The target is a bacterial polymerase beta nucleotidyltransferase domain-containing protein.

Target sequence: MGLKTFDISLWEKAIEDEYKKREKERLEILQKSVKTLKTYFKGKGVRRVFLAGSILEEGRFYPFSDIDVVVDGPIEGYFKTLSELEELLERSVDLIELEKCKFKDCIEKKGLKII

Starting nanobody, numbered sequentially along the chain: QLQLQESGPGLVKPSETLSLTCTVSGGSVDEIYYYWSWIRQPPGKGLEWIGHINLFGLTKYNPSLENRVTISVDTSKNQFSLKLSSVTAADTAVYYCARRSVFDRNGLGFDYRGQGTLVTVSS

Predicted structure:
Amino acid sequence: MGLKTFDISLWEKAIEDEYKKREKERLEILQKSVKTLKTYFKGKGVRRVFLAGSILEEGRFYPFSDIDVVVDGPIEGYFKTLSELEELLERSVDLIELEKCKFKDCIEKKGLKII
Amino acid sequence: QLQLQESGPGLVKPSETLSLTCTVSGGSVDEIYYYWSWIRQPPGKGLEWIGHINLFGLTKYNPSLENRVTISVDTSKNQFSLKLSSVTAADTAVYYCARRSVFDRNGLGFDYRGQGTLVTVSS
């Protein structure tokens, strides 16, 4: 045990400031993602597009977290699409085809439908 | 100055749906840093959180009410709404709409609240 008095209020403030910073970033990236994905997939022949995963969850999105994008419909050029999305969003994207996803029901119930 | 105002019927019959609208003026529901919330206070009791919604339509509800609650937002009208189905006398309360910062993790730290509207469920 350190004999120093631990100032729990300073520690609590540092934790709270880090939480606020991460939540601010999560919400800003979420807003950018909604706008970007709506524009990007318009007219591309997909049926639906969802955001999913930690970007939708309070306190669960970190600087290293991917943006989980789920697409219902044909993706013309999977790796080209992924690359273009990562450039537009300036962040790693996990591009998921709904037909191949084992969590289809969860996506449809808990995901954020964009298109 | 941001103002919130509840509107809707003050009397609802048992088993019917209570429906309220909150109109926001002096600010916008289309802001990413806020939850738009419904709370209520039954006569002689404390405040009870019903749920909230953000601009994207993402909701969270009090588990004790979630089977009967729908909260929605209409950013074009600058409004959000509450529907509570299958009401009983226990749902008689003053209902408030309120705004909360997403950064307030721990409570009912609402920075703006409407003046409240009494809804009576009468058989």

All structures and outcomes here are computed rather than measured, so real binding may differ.

## Mutant 1: Y35W

Y35, in the binder's CDR1 loop, rests against the target's E58. Enlarging it to tryptophan leaves the ranking about where it was, and the starting design remains the reference, the best design so far against which each mutant is compared.

W35 makes no lasting contact with the target, which suggests that the tyrosine's contact is worth little in this design.

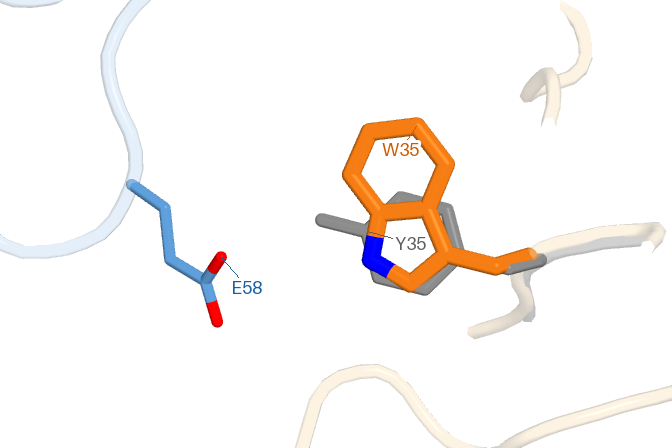
Y35W beside the target's E58, with the old side chain in gray, the new one in orange and the target residue in blue. These views use one predicted model apiece and draw its polar contacts as dashes; the description keeps to bonds found in a majority of the models.

## Mutant 2: F103L

In CDR3, the binder's F103 lies against K20, E23 and K24 on a target helix. With leucine in its place, the mutant scores below the reference and is set aside.

L103 reaches only E23. Lysines have long hydrocarbon stems beneath their charged tips, and a flat ring probably covers those stems better than leucine can.

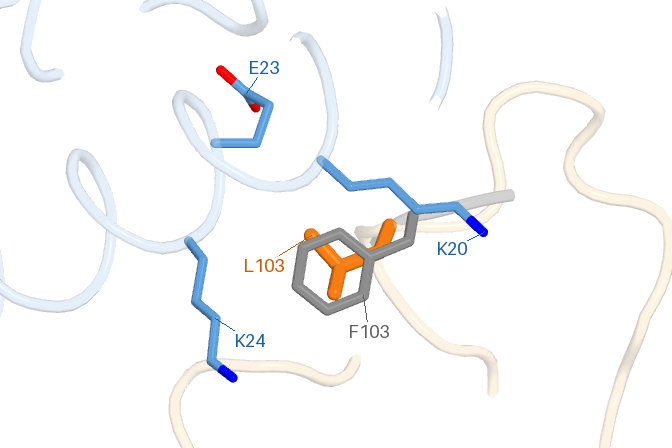
F103L with the target's K20, E23 and K24.

## Mutant 3: I32H

The binder's I32, in CDR1, sits against the target's helical residues L27, E28 and Q31. Changing it to histidine is expected to hurt badly, so the reference stands.

The mutant cannot be placed on the target with confidence, leaving no new contacts to interpret. A polar ring may be a poor partner for the greasy side chain of L27.

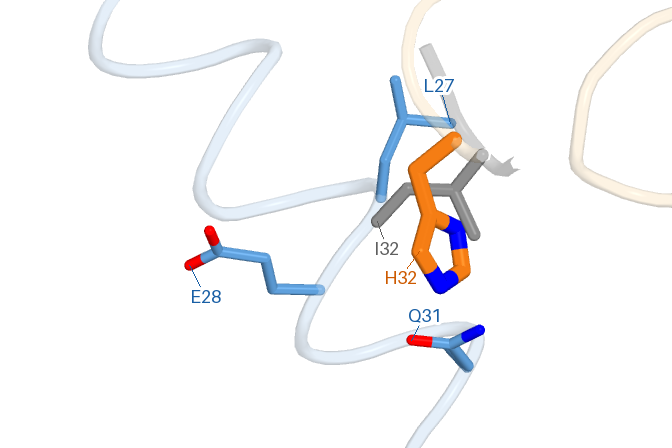
I32H laid onto the reference pose, with the target's L27, E28 and Q31.

## Mutant 4: I32L

The same isoleucine, next to the target's L27, E28 and Q31, now becomes leucine. This mutant ranks higher and becomes the reference.

L32 touches the same residues. Leucine matches isoleucine in size but branches one carbon farther from the backbone, so the gain plausibly comes from a shape that settles more comfortably against the helix.

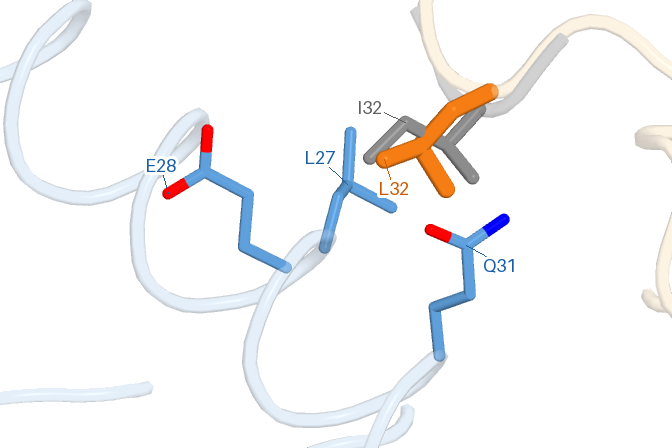
I32L beside L27, E28 and Q31 of the target.

## Mutant 5: L58F

In CDR2, the binder's L58 meets the target's L56 and L112. Phenylalanine here scores far below the reference, and the leucine stays.

F58 has the same partners, so the contacts alone do not explain the drop. One possibility is that a larger, rigid ring fits awkwardly against these leucines despite being hydrophobic like them.

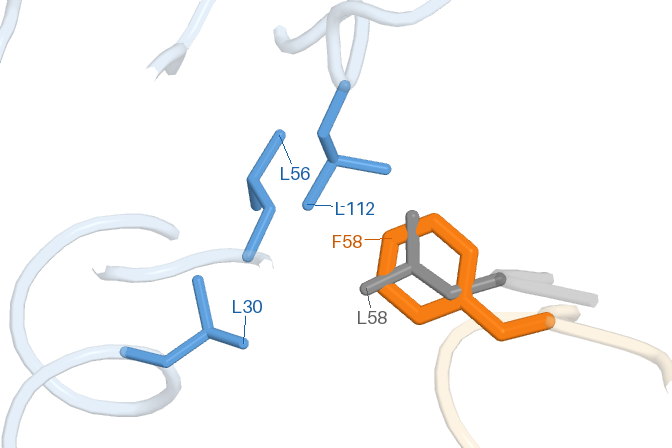
The binder's L58F change with the target's L30, L56 and L112.

## Mutant 6: F56N

The binder's F56, also in CDR2, covers a largely hydrophobic patch formed by the target's L30, Q31, V34 and L112. Swapping it for asparagine is expected to reduce affinity sharply, and the change is dropped.

No reliable pose emerges for this mutant. Asparagine is small and polar, and it likely cannot replace the nonpolar surface that the ring buries.

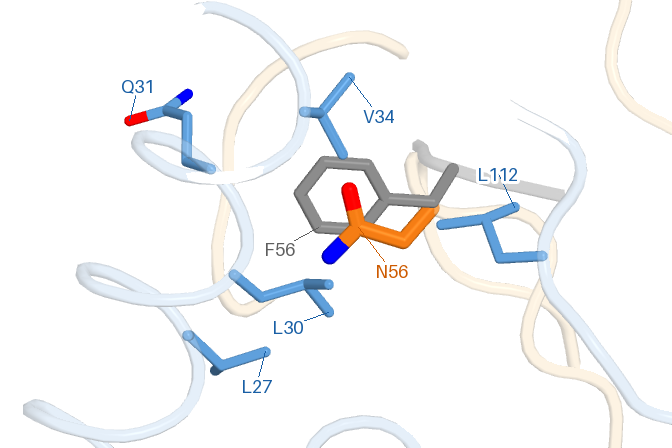
F56N overlaid on the reference pose, among the target's L27, L30, Q31, V34 and L112.

## Mutant 7: F103Y

This change adds a hydroxyl to the binder's F103, which in the current reference leans on the target's K20 and K24. The mutant ranks lower and is not kept.

Y103 leans on the same lysines, so the contacts offer no clear cause. The hydroxyl may give up some contact with water without finding a partner in return.

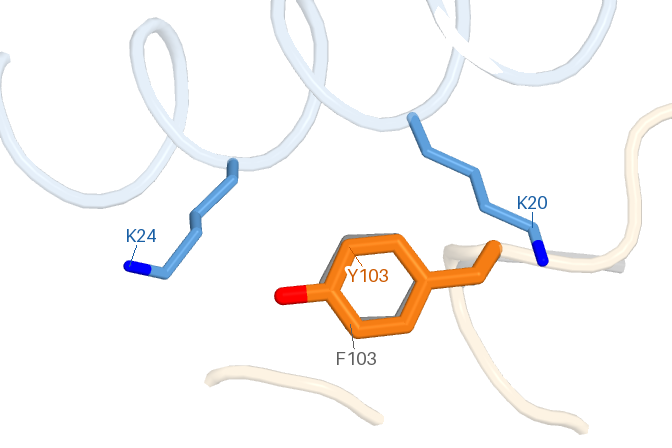
F103Y next to the target's K20 and K24.

## Mutant 8: Y35K

At this stage the binder's Y35 only grazes the target's E23, R26 and E58. A lysine in its place scores about level with the reference, which keeps its tyrosine.

K35 forms a salt bridge with E58. Pairing opposite charges has costs, including shedding water and pinning down a flexible side chain, and here those may cancel the attraction.

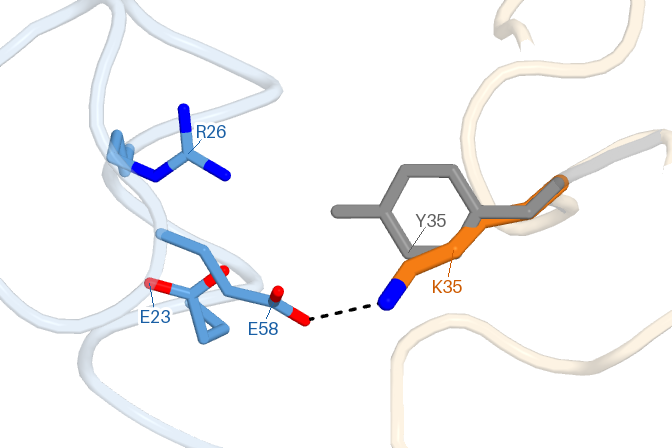
Y35K near the target's E23, R26 and E58.

## Mutant 9: L32V

Valine shortens the binder's L32, which contacts the target's L27, E28 and Q31. The result ranks far lower, so leucine is retained.

The prediction does not settle on a trustworthy pose. Valine branches close to the backbone like isoleucine and has one carbon fewer. Taken with the histidine result, this suggests that the position needs both hydrophobic character and enough reach.

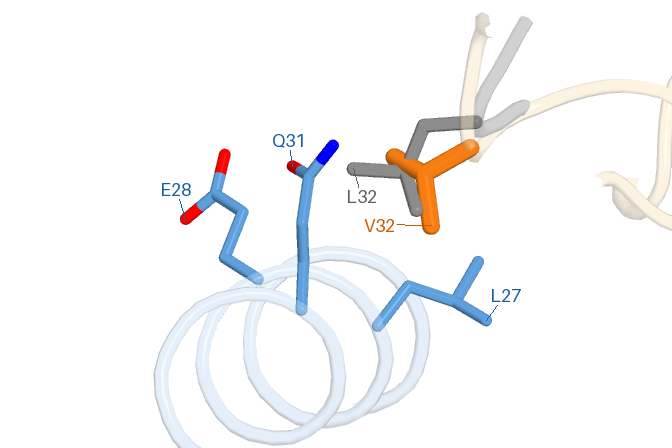
L32V with target residues L27, E28 and Q31.

## Mutant 10: Y33F

The binder's Y33, in CDR1, lies on the target's K24 and L27 and hydrogen bonds to E28. Removing its hydroxyl to make phenylalanine is expected to help, and this mutant takes over as the reference.

F33 stays against K24 and L27 and now simply rests on E28. The hydrogen bond was apparently dispensable, perhaps because water serves the glutamate equally well and the plain ring fits the helix more snugly.

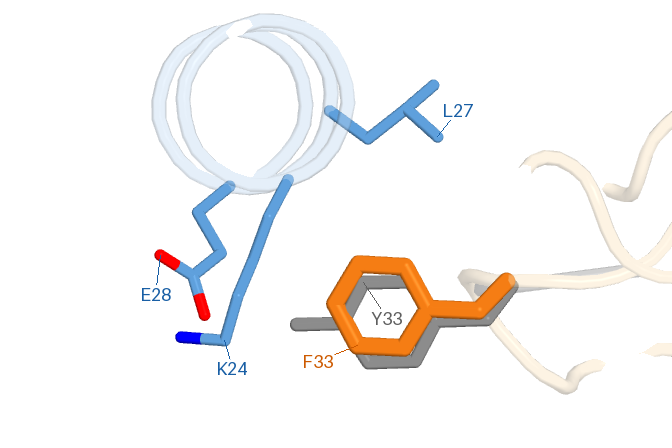
Y33F against the target's K24, L27 and E28.

## Mutant 11: D104V

D104, in the binder's CDR3, has no persistent contact with the target. Changing it to valine is expected to enhance affinity greatly, and the new reference carries it along with I32L and Y33F.

V104 has no steady target partner either, but its neighbor R105 regains a salt bridge to the target's E16 that was present in the starting design. Removing the adjacent negative charge may free the arginine, or valine may favor a loop shape that aims it at the target.

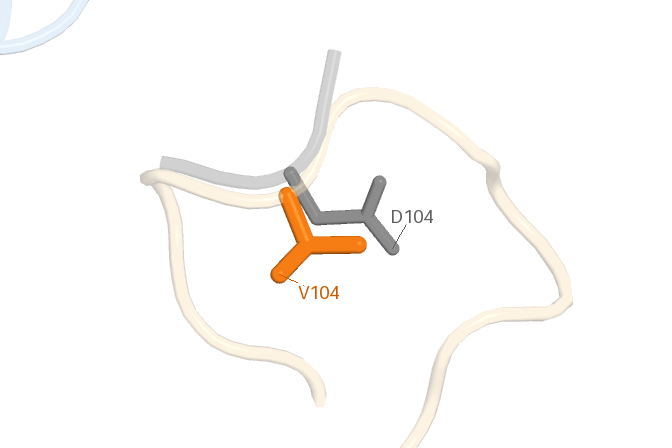
D104V, with no target residue close enough to be drawn.

## Mutant 12: Y34A

The binder's Y34, in CDR1, also lacks a stable contact with the target. Trimmed to alanine, it gives a mutant that scores far below the reference and is discarded.

A34 makes no steady contact, but its surroundings shift. The target's E58 loses hydrogen bonds from the binder's Y35 and H52 and a salt bridge from K60. It pairs with the binder's R100 instead, while Y35 bonds to the target's R26. The Y34 ring probably supports the loops that present these side chains.

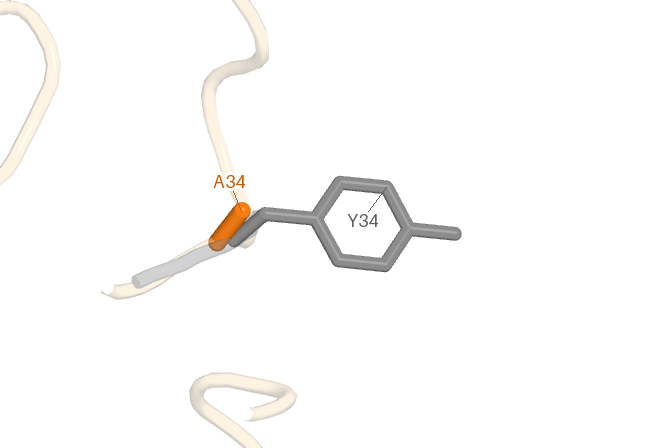
Y34A, with no target residue near enough to appear.

## Mutant 13: F103E

Glutamate brings a negative charge to the spot where the binder's F103 meets the target's K20 and K24. The change is expected to hurt a great deal and is not carried forward.

E103 touches both lysines and forms a salt bridge with K24. Elsewhere, the target's E58 trades the binder's K60 for R100, and the binder's Y35 gains a hydrogen bond to the target's R26. Matching the lysines' charge seems a poor substitute for covering their stems with a ring.

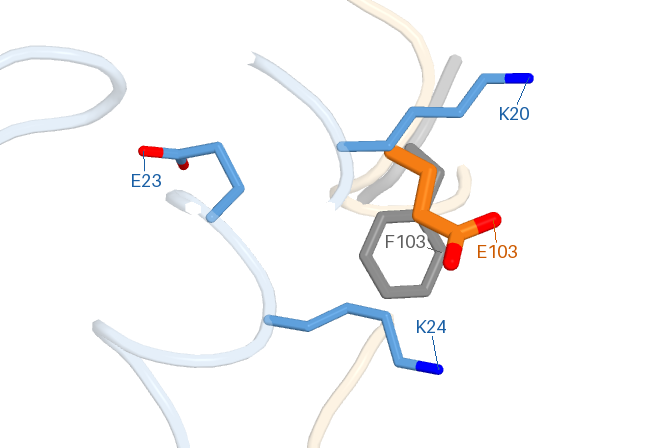
F103E alongside the target's K20, E23 and K24.

## Mutant 14: F103W

Tryptophan puts a larger ring system in place of the binder's F103, over the target's K20 and K24. This mutant ranks far below the reference, which is unchanged.

W103 keeps those contacts and adds the target's E23. However, the target's E58 loses its packing with the binder's Y35 and its hydrogen bond from H52. The extra bulk may nudge the nanobody enough to disturb another part of the interface.

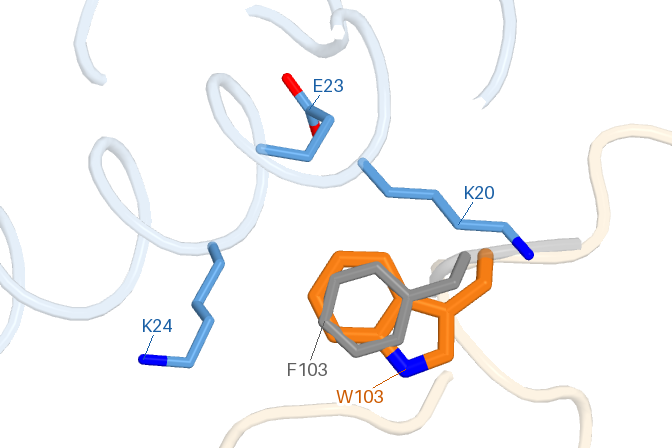
F103W with K20, E23 and K24 of the target.

## Mutant 15: Y35K

Lysine returns to binder position 35, in a reference where the tyrosine now both presses against the target's E58 and hydrogen bonds to it. This time a large reduction in affinity is expected, and Y35 stays.

K35 again forms a salt bridge with E58, but the binder's H52 and K60 lose their bonds to that glutamate. The same change was neutral when Y35 hardly reached the target. It likely costs more now because there is an organized polar network to disrupt.

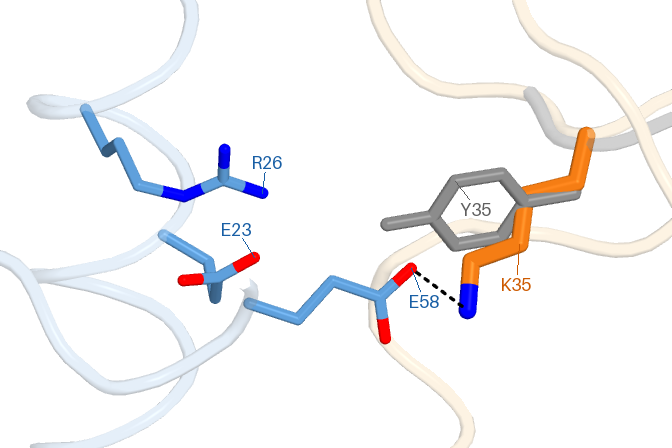
Y35K in the later reference, with the target's E23, R26 and E58.

## Mutant 16: F56Q

Glutamine replaces the binder's F56 on the patch made by the target's L30, Q31, V34 and L112. The mutant scores far below the reference, so phenylalanine remains.

Q56 touches only V34. The binder's H52 also loses its hydrogen bond to the target's E58, while the binder's Y35 and R100 pick up the target's R26 and E58, respectively. As with asparagine, a polar amide appears unable to cover this greasy surface.

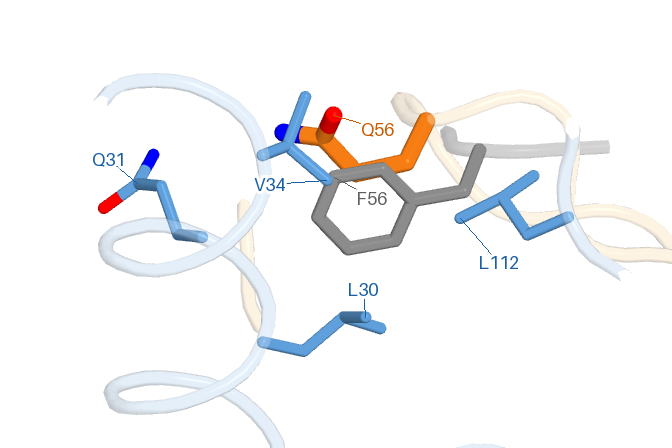
F56Q among the target's L30, Q31, V34 and L112.

## Mutant 17: Y35N

The binder's Y35, with its packing and hydrogen bond to the target's E58, becomes asparagine. This is expected to hurt, and the reference holds.

N35 has no lasting target contact. Salt bridges also disappear between the binder's K60 and the target's E58, and between the binder's R105 and the target's E16. Asparagine can donate a hydrogen bond, but it is probably too short to deliver one here.

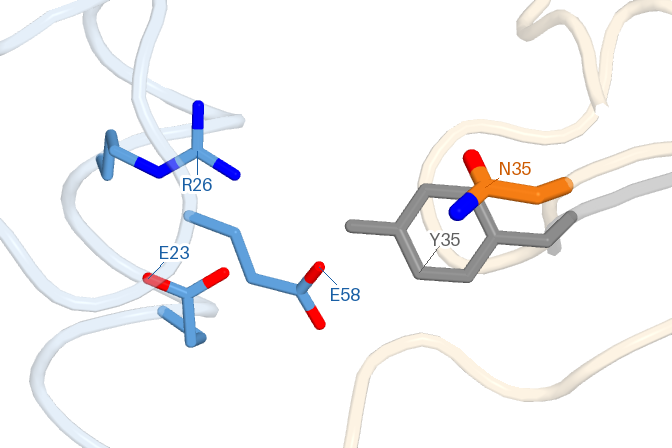
Y35N near target residues E23, R26 and E58.

## Mutant 18: L58I

Isoleucine moves the branch point of the binder's L58, which nestles against the target's L56 and L112. The mutant ranks lower and is left behind.

I58 keeps L112 but loses the target's L56. Since phenylalanine also fares poorly here, the site seems to select for leucine's shape as well as its hydrophobicity.

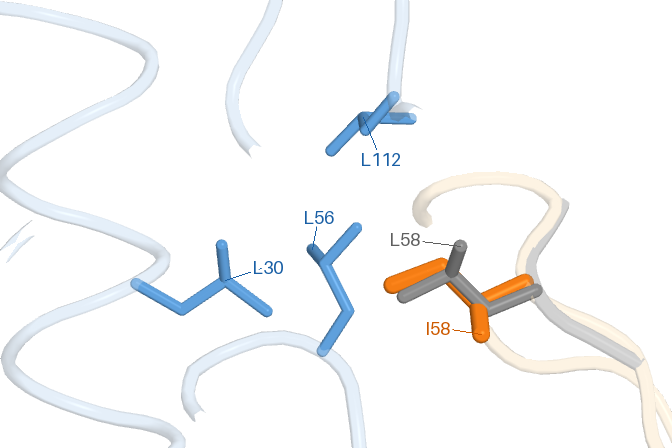
The binder's L58I change beside the target's L30, L56 and L112.

## Mutant 19: F103Y

Tyrosine again replaces the binder's F103 against the target's K20 and K24, now with Y33F and D104V in place. It scores below the reference, and F103 is kept.

The ring still contacts both lysines, which leaves the loss unexplained. A similar result in both backgrounds suggests that the hydroxyl itself is unwelcome.

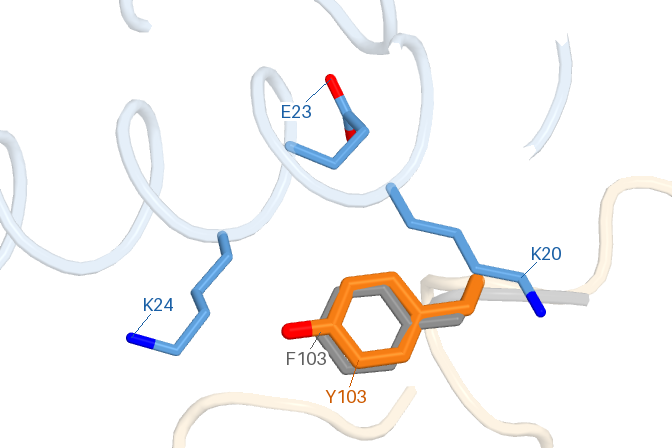
F103Y in the later reference, with the target's K20, E23 and K24.

## What this target wants from a binder

The best design of the series combines I32L, Y33F and D104V. It ranks far higher than the start, and its interface is predicted with confidence.

Final sequence: QLQLQESGPGLVKPSETLSLTCTVSGGSVDELFYYWSWIRQPPGKGLEWIGHINLFGLTKYNPSLENRVTISVDTSKNQFSLKLSSVTAADTAVYYCARRSVFVRNGLGFDYRGQGTLVTVSS

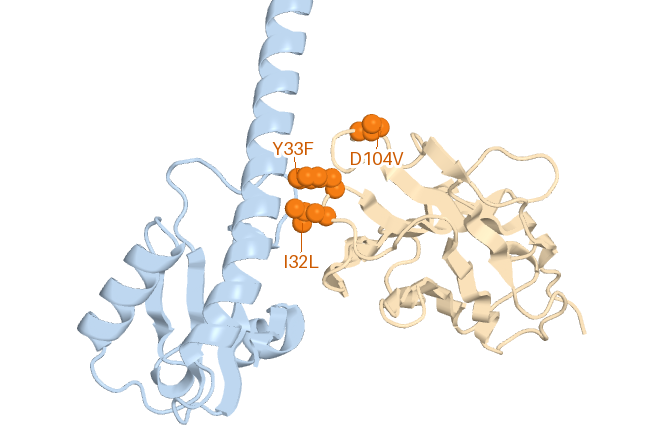
The final complex, with the target in pale blue, the binder in pale orange and the side chains that differ from the start as orange spheres.

The predictions favor closely fitted nonpolar side chains along the target's helical face, even where that face is charged. The binder does best with leucine at 32 against the target's L27, E28 and Q31, phenylalanine at 33 against K24, L27 and E28, and phenylalanine at 103 across K20 and K24. The binder's V102, never varied, also touches the target's L27. In CDR2, binder position 56 favors phenylalanine over the target's L30, Q31, V34 and L112, and binder position 58 favors leucine against the target's L56 and L112.

The favored polar contacts center on target glutamates. E58 is held by the binder's Y35, H52 and K60, and once that network forms, tyrosine outranks lysine and asparagine at 35. E16 pairs with the binder's R105, which also rests on the target's Y19. Behind these contacts, the predictions prefer a binder with valine over aspartate at 104 and tyrosine over alanine at 34.

They argue against polar amides at binder position 56, histidine or valine at 32, phenylalanine or isoleucine at 58, and every replacement tried at 103. An added salt bridge or a larger ring is not expected to help when it comes at the expense of the network around the target's E58.